# A nanobody against Chloroflexota lipoate–protein ligase: edits at the interface

The target is a lipoate–protein ligase from Chloroflexota, possibly a single domain of it. Enzymes of this family attach lipoate to the proteins that need it as a cofactor. The binder is a nanobody, numbered sequentially along the chain rather than by an antibody scheme.

Target sequence: MKTATLTRKIPGGKLVRLDLTYSDHIESAKITGDFFLHPEDTLEALVAVIQGTALPINPTALTAKLEQVLADNNAQLIGASPADLVAILQEALT

Starting nanobody: QVQLQQSGGGLVQAGGSLRLSCAASGRTFLKQLVGWFRQAPGKEREFVGGIFGIEGITTYADSVRGRFTISRDDAKATVYLQMNSLKPEDTAVYYCATNEGEDDSPGTGYKIIWGQGTQVTVSS

Predicted complex (target, then binder):
């Protein structure tokens, strides 16, 4: 079981932090930072998709899944994008 | 916890201007995300604009871009929403918001902290 913590500044000054535990899959994930997610309960659904993702991640497929979570929850993610989150995940896992 | 106290608002004629204030209290307020949302009767709360990070990068909803301006006074721990060229469709309760976090670090959770809301009414 490995751990990773990564904080990255998205262009435009927004900070995103990931705290991960992983093996051949992402076991746990925590996402915090300078963004809004409304409604807030959508965060649990985003984390659920990330947790259980097999490594190496397919960034296009994972981004699409996260976009679908936002659509399904009628959610607004402001200050970051699903692609931003996946890029940071990929960096944390390399 | 950060607490947000709003002030300003009121009744204004179309084409007029108002400035809303959102002051943080109860803890250090440094360079955090502050957003403005609004909710018209019978509608969902919608994002209006926000100010991000130490650089103070602003983002606006299309419906207000060019008319609304967000600014920040770090010494007063206050964010302002300057609303110009107001239209009747801008009538709503306006809320400022931040996320749960401390100082210039991301927080351990992601919970929105709302101000108490202030009514803006734009008459024709």
């Amino acid at each position: 079981m490995k751990t990773a913590t990564l904080t990255r500044k998205i262009p435009g000054g927004k900070l995103v932090r990931l705290d991960l535990t992983y093996s051949d899959h992402i076991e746990s994930a925590k996402i915090t930072g300078d963004f809004f997610l409304h409604p807030e309960d959508t965060l649990e659904a985003l984390v659920a998709v990330i947790q259980g993702t097999a490594l190496p991640i397919n960034p296009t497929a994972l981004t699409a899944k996260l976009e679908q979570v936002l659509a399904d929850n009628n959610a607004q993610l402001i200050g970051a994008s699903p692609a931003d989150l996946v890029a940071i995940l990929q960096e944390a896992l390399t | 916890q950060v607490q947000l106290q709003q002030s300003g608002g009121g009744l204004v004629q179309a084409g007029g201007s108002l400035r809303l204030s959102c002051a943080a209290s109860g803890r250090t307020f440094l360079k955090q995300l502050v957003g403005w949302f609004r909710q018209a009767p019978g509608k969902e709360r919608e994002f209006v604009g926000g100010i991000f990070g130490i650089e103070g990068i602003t983002t606006y909803a299309d419906s207000v871009r060019g008319r609304f301006t967000i600014s920040r006074d770090d010494a007063k721990a206050t964010v302002y929403l300057q609303m110009n060229s107001l239209k009747p469709e801008d009538t709503a309760v306006y809320y400022c918001a931040t996320n749960e976090g401390e100082d210039d670090s991301p927080g351990t959770g992601y919970k929105i902290i709302w101000g108490q809301g202030t009514q803006v009414t734009v008459s024709s």

The site on the target is a mixed surface. Strand residues I31 to G33 lead into a loop at D34 and F35, then into a strand with F36, L37 and H38, and on to a helix that carries E40, L43 and E44. Beside them lie K9, K14, Q76 and I78, also on strands. The surface therefore offers exposed aromatic rings, open backbone, two lysines and an acidic helix.

In the starting design, L33 in CDR1 lies against D34, F35 and F36. F52 in CDR2 covers K14 and I78, while E55 forms a salt bridge with K9. In CDR3, N99 hydrogen-bonds through its side chain to the backbone of G33 and F35, and Y110 sits over F35, F36 and L37. Structures and outcomes alike are computed: each reported change in binding is a prediction, not a measurement, and whether any design really binds is unknown.

1. The first variant changes G to R at position 35, in CDR1. It is predicted to be severely damaging, and the starting design remains the parent. G35 makes only marginal contact with F36. With R35 the model gives no pose firm enough to read contacts from. A plausible reason is size: a long, charged side chain replaces a residue that has none.

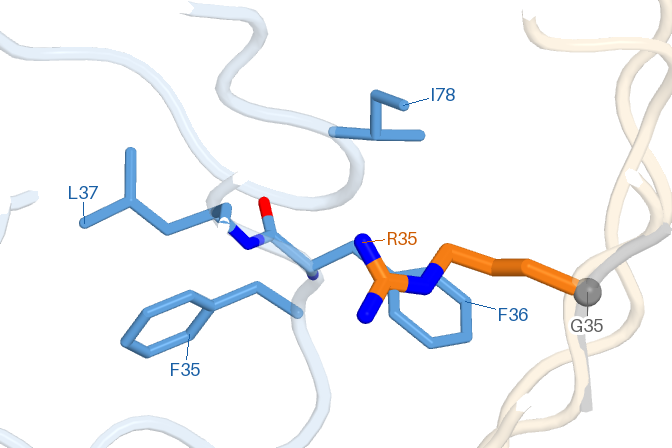
G to R at position 35, laid onto the earlier design's pose, with the old side chain in gray, the new one in orange and target residues F35, F36, L37 and I78 in blue. Throughout, dashed lines are the polar contacts of just the one model drawn; the text follows the consensus of the predictions, so the two can differ.

2. The next edit is A to Y at position 97, at the start of CDR3. This variant is expected to be a far weaker binder, so the parent is unchanged. A97 rests its small side chain on F36. Once Y replaces it, the predicted pose is again too uncertain to interpret. The added bulk probably does not fit so close to F36.

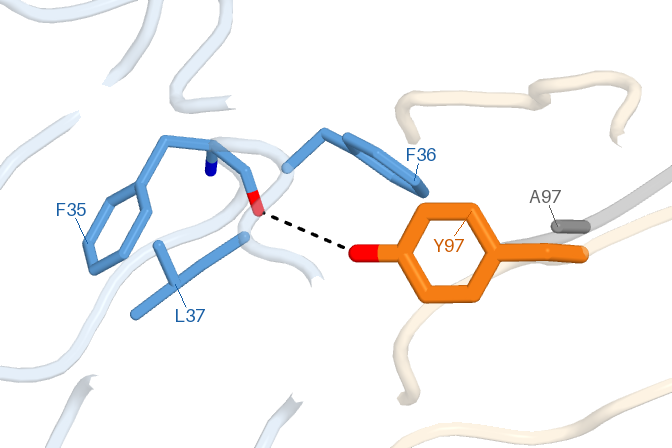
A to Y at position 97, with target residues F35, F36 and L37.

3. Three CDR3 edits come together here: N to S at position 99, E to D at position 102 and T to E at position 108. The combination is predicted to be damaging, and the parent stays. S99 hydrogen-bonds to the backbone of D34 instead of G33 and F35, D102 only grazes D34, and E108 loses the slight contact T108 had with T32. The whole pose moves: L33 leaves D34 for I78, and F52 no longer covers K14. One possible factor is the extra negative charge of E108 near an acidic helix, but the three edits cannot be separated here.

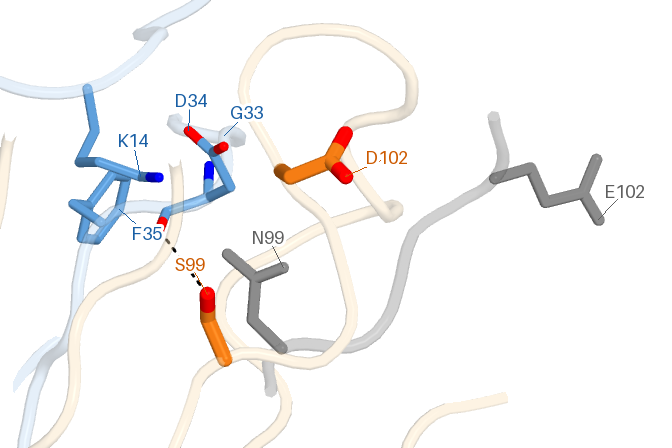
N to S at position 99 and E to D at position 102, with target residues K14, G33, D34 and F35.

4. This variant makes only the edit N to S at position 99. It is predicted to be advantageous and becomes the new parent. The contacts do not explain why: N99's hydrogen bonds to the backbone of G33 and F35 disappear, and S99 merely skims G33, F35 and F36. Since this edit alone is favorable, the loss in the previous variant lies with E102D, T108E or the way the edits combine.

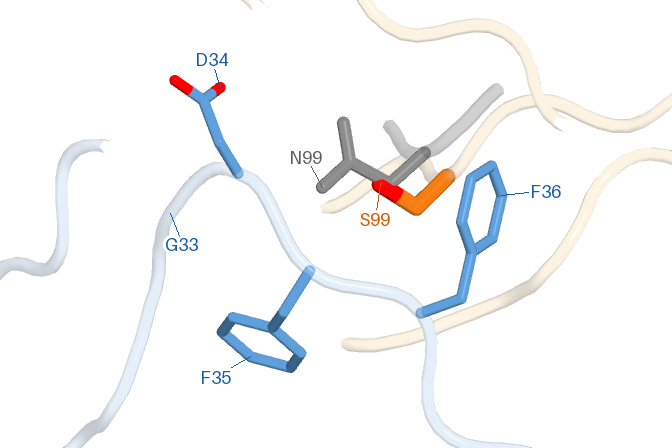
N to S at position 99, with target residues G33, D34, F35 and F36.

5. In CDR2, I becomes S at position 57. The variant is expected to be a stronger binder, and the edit is carried forward. I57 rests against G12. S57 keeps that contact and adds a side-chain hydrogen bond to the backbone of G12. A small polar side chain probably suits this exposed backbone better than a greasy one.

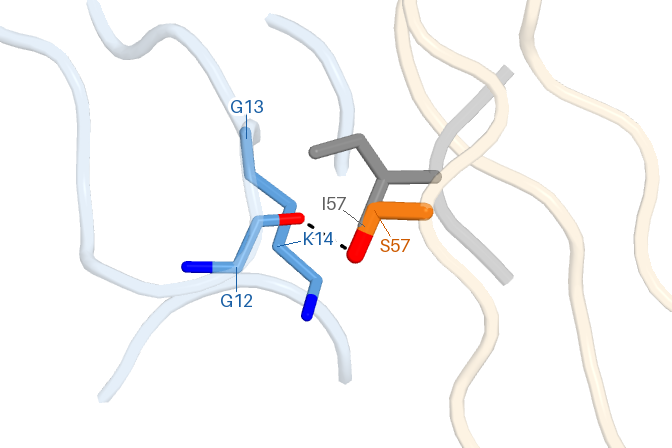
I to S at position 57, with target residues G12, G13 and K14.

6. Back in CDR3, the edit is T to S at position 98. It is predicted to be damaging, and the parent holds. T98 and S98 both touch F36 only lightly, so the direct contact says little. The visible change is elsewhere: T59 in CDR2 loses its hydrogen bond to K14. How the edit would cause that is unclear.

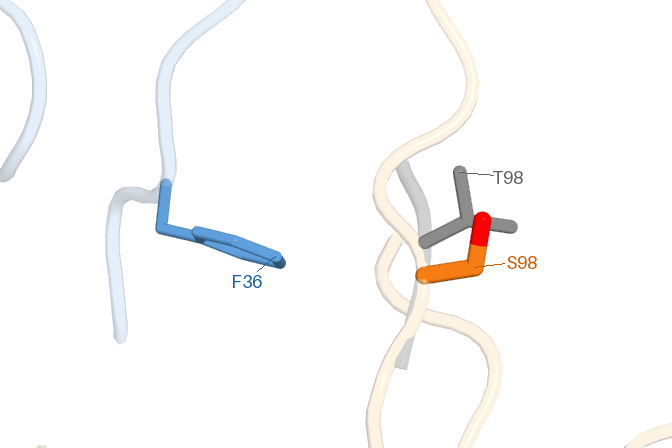
T to S at position 98, with target residue F36.

7. Position 33 in CDR1 changes from L to F. This variant is expected to be a weaker binder, and L33 is kept. F33 still lies on F36, reaches I78 and gains a backbone hydrogen bond to D34. Around it, however, F47 loses its backbone hydrogen bond to Q76, F52 leaves F36, and S57 gives up its bond to G12. The larger ring may be crowding its neighbors.

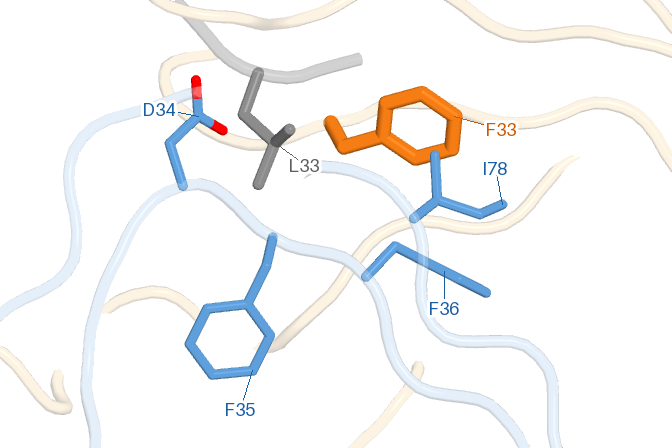
L to F at position 33, with target residues D34, F35, F36 and I78.

8. At position 101, in the middle of CDR3, G becomes F. The edit is predicted to be advantageous, and F101 joins the parent. G101 has no lasting contact with the target, whereas F101 settles onto T32, F35 and L43. T108 also moves onto L43 and E44 and forms a backbone hydrogen bond to E44, although I112 leaves F36. The likely benefit is a large hydrophobic ring covering a surface that was bare.

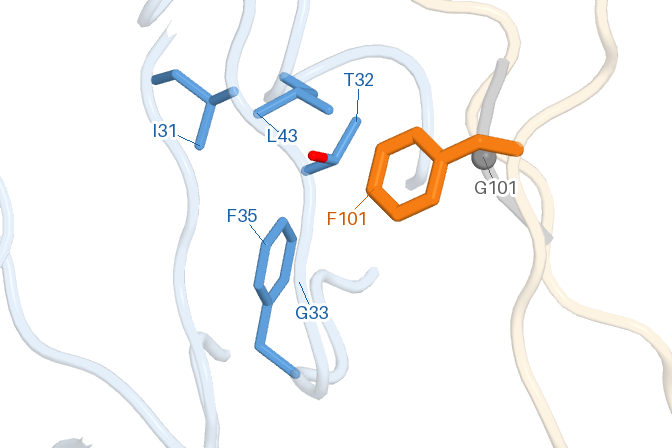
G to F at position 101, with target residues I31, T32, G33, F35 and L43.

9. The edit F to W at position 52, in CDR2, is tested alone. It is predicted to be tolerated, roughly level with the parent, and is not carried forward. F52 covers K14, F36, I78 and G79. W52 exchanges F36 for D34 and adds a side-chain hydrogen bond to the backbone of D34. Gains and losses may simply balance, as both side chains are large and aromatic.

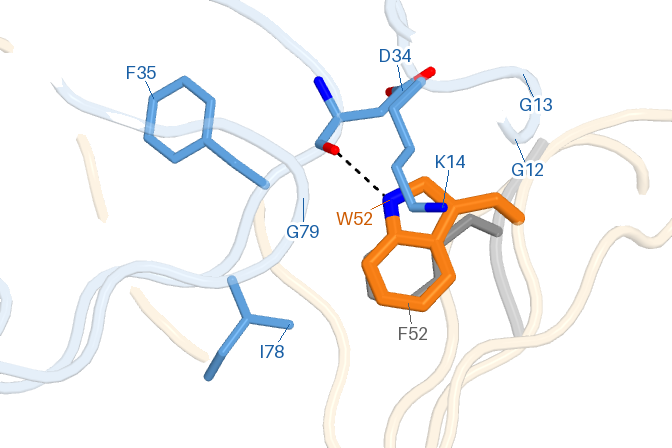
F to W at position 52, with target residues G12, G13, K14, D34, F35, I78 and G79.

10. Now L to Q at position 33, F to W at position 52 and A to G at position 97 are made together. This variant is expected to be a stronger binder, and all three edits enter the parent. Q33 stays on D34 and F36 but leaves F35. W52 covers K14, D34, F36 and I78, again bonding to the backbone of D34, while G97 barely reaches F36. F101 extends to I31 and W114 hydrogen-bonds to E40, though I112 loses H38 and its backbone bond to E40. F52W alone is neutral in the earlier parent, so the gain probably needs L33Q, A97G or the combination; nothing here isolates which.

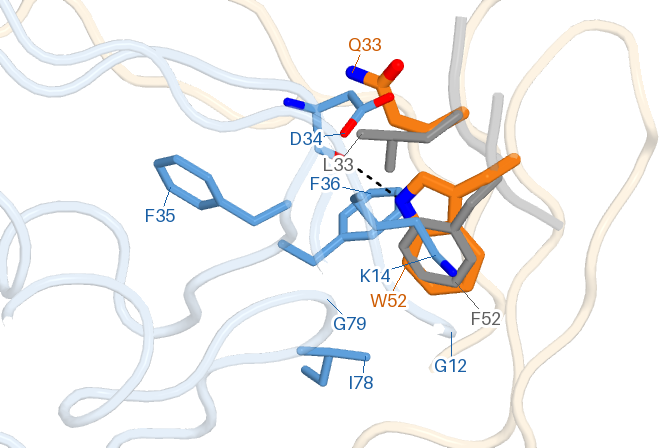
F to W at position 52 and L to Q at position 33, with target residues G12, K14, D34, F35, F36, I78 and G79.

11. The edits are W to L at position 52, G to I at position 107 and Y to D at position 110. Together they are predicted to be severely damaging, and the parent stands. In it, W52 and Y110 are both broad aromatic contacts, and Y110's side chain also bonds to the backbone of F35 and L37. The variant has no dependable pose, so its new contacts cannot be judged. Losing two aromatic rings and placing an acid near E40 could both hurt, but the shares are unknown.

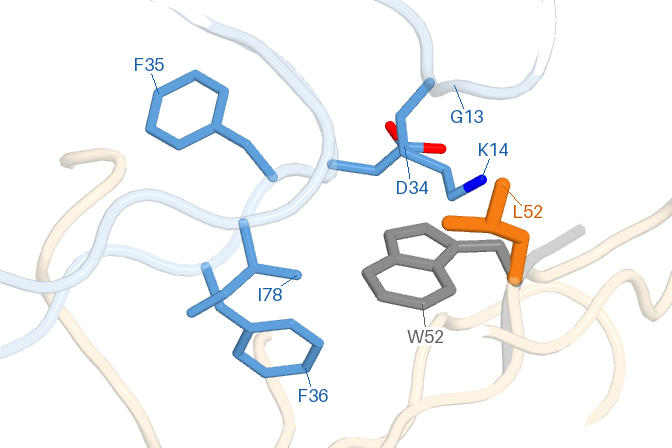
W to L at position 52, laid onto the earlier design's pose, with target residues G13, K14, D34, F35, F36 and I78.

12. Here Q becomes K at position 33, G becomes Y at position 107 and Y becomes V at position 110. The variant is expected to be a far weaker binder and is set aside. K33 actually gains contacts, including side-chain hydrogen bonds to the backbone of G33 and F35, and Y107 finds T7, L15 and R17. V110 keeps only F35 and L43. The pose shifts, breaking the E55 salt bridge with K9 and S99's bond to F35. V cannot replace the side-chain hydrogen bonds of Y, a likely part of the loss, though the edits are not separated.

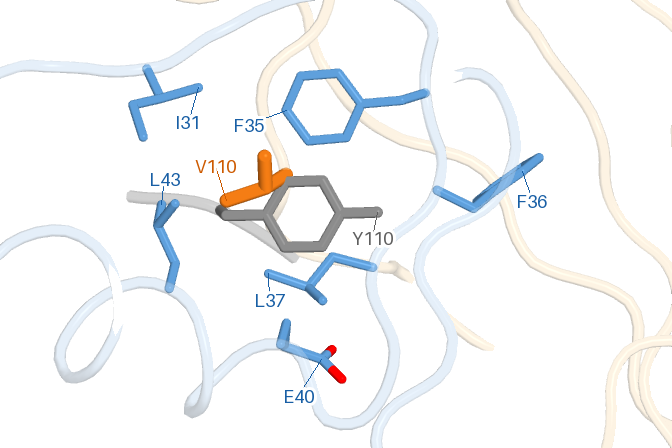
Y to V at position 110, with target residues I31, F35, F36, L37, E40 and L43.

13. This variant combines T to S at position 59, F to V at position 101 and I to S at position 112. It is predicted to be severely damaging, leaving the parent as it was. S59 grazes K14 just as T59 does. V101 holds only T32, where F101 covers I31, T32, G33, F35 and L43. S112 hydrogen-bonds to E40 but abandons F36, and T108 loses its bonds to E44. The reduced hydrophobic cover is a reasonable explanation, shared between positions 101 and 112.

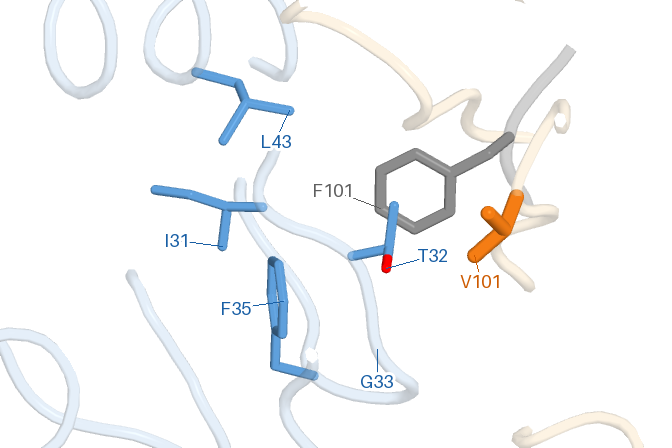
F to V at position 101, with target residues I31, T32, G33, F35 and L43.

14. The edits E to K at position 55, G to L at position 107 and G to R at position 109 form the next variant. It is expected to be a far weaker binder, and none is kept. E55's salt bridge with K9 vanishes, and K55, L107 and R109 all lack lasting contacts. W52 also loses its bond to D34. A positive charge at position 55 would repel K9 rather than attract it, which may contribute, but the two glycine edits could matter too.

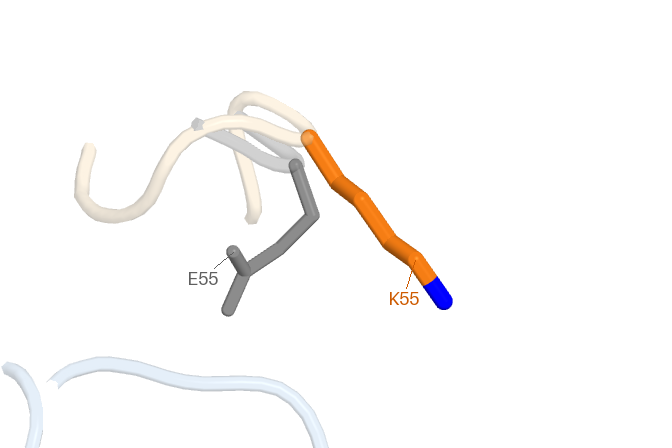
E to K at position 55, with the old binder laid onto the new pose; no target residue is close enough to be drawn.

15. Position 33 is edited alone, from Q to Y. The edit is predicted to be severely damaging, and Q33 remains. Y33 lies on F36 and I78 but gives up D34. E55 gains a salt bridge with K14, yet W52 loses its bond to D34, and R45 and F47 lose their backbone bonds to Q76. As with F at this position, a bulky ring may disturb the contacts around it.

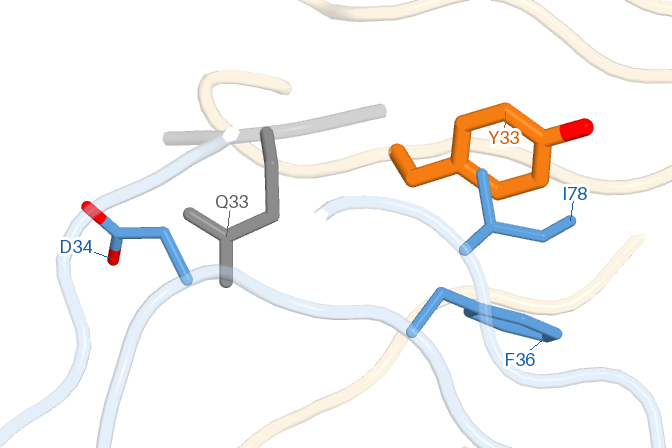
Q to Y at position 33, with target residues D34, F36 and I78.

16. The edit is Y to I at position 110, made alone. This variant is expected to be a far weaker binder, so Y110 stays. I110 still touches F35, E40 and L43, but it loses L37 and both side-chain hydrogen bonds to the backbone of F35 and L37. T108 also lets go of E44. I is hydrophobic but cannot form Y's side-chain hydrogen bonds, which probably accounts for much of the loss.

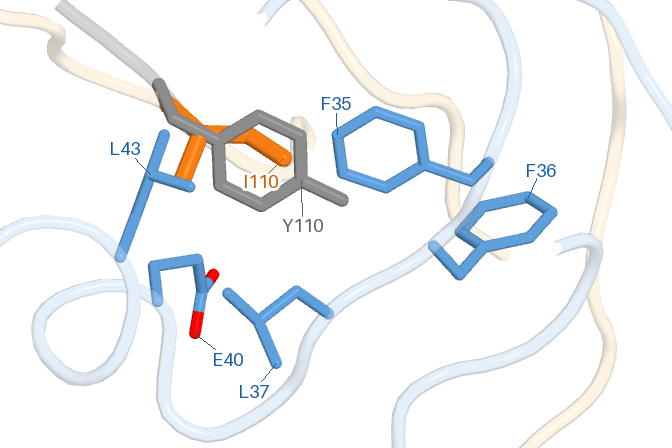
Y to I at position 110, with target residues F35, F36, L37, E40 and L43.

The overall best is the variant from paragraph 10. Relative to the starting design it carries L33Q, F52W, I57S, A97G, N99S and G101F, and it is predicted to be a far stronger binder.

Final nanobody: QVQLQQSGGGLVQAGGSLRLSCAASGRTFLKQQVGWFRQAPGKEREFVGGIWGIEGSTTYADSVRGRFTISRDDAKATVYLQMNSLKPEDTAVYYCGTSEFEDDSPGTGYKIIWGQGTQVTVSS

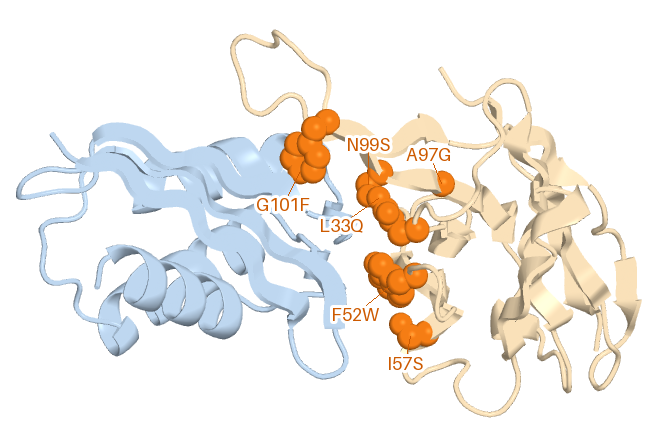
The whole final complex, with the target in pale blue, the binder in pale orange and the side chains that differ from the start as orange spheres.

What this target wants, as far as the predictions go, is a CDR3 that combines aromatic cover with hydrogen bonds. Y110 is the clearest requirement: it lies over F35, L37, E40 and L43 and bonds to the backbone, and I alone is a poor substitute. Position 101 favors a large aromatic side chain over G, reaching from I31 to L43; V looks too small, though it was tested only alongside other edits. Position 99 favors S over N, for reasons the contacts leave open.

Near F36, the predictions favor little bulk: Y at position 97 and R at position 35 both fare badly, while G at position 97 is accepted within a favorable combination. At position 33, Q belongs to the best design and aromatic rings are disfavored; K remains unresolved. Position 52 takes F or W about equally when tested alone, covering K14 and I78. S at position 57 is favored over I, even though its bond to G12 is not among the final design's contacts.

Charge deserves care. Keeping an acid at position 55 to pair with K9 is the sensible choice, and adding acids near E40 and E44 is best avoided, although both lessons rest partly on combined edits. Keeping I112 hydrophobic against F36 is likewise prudent rather than proven.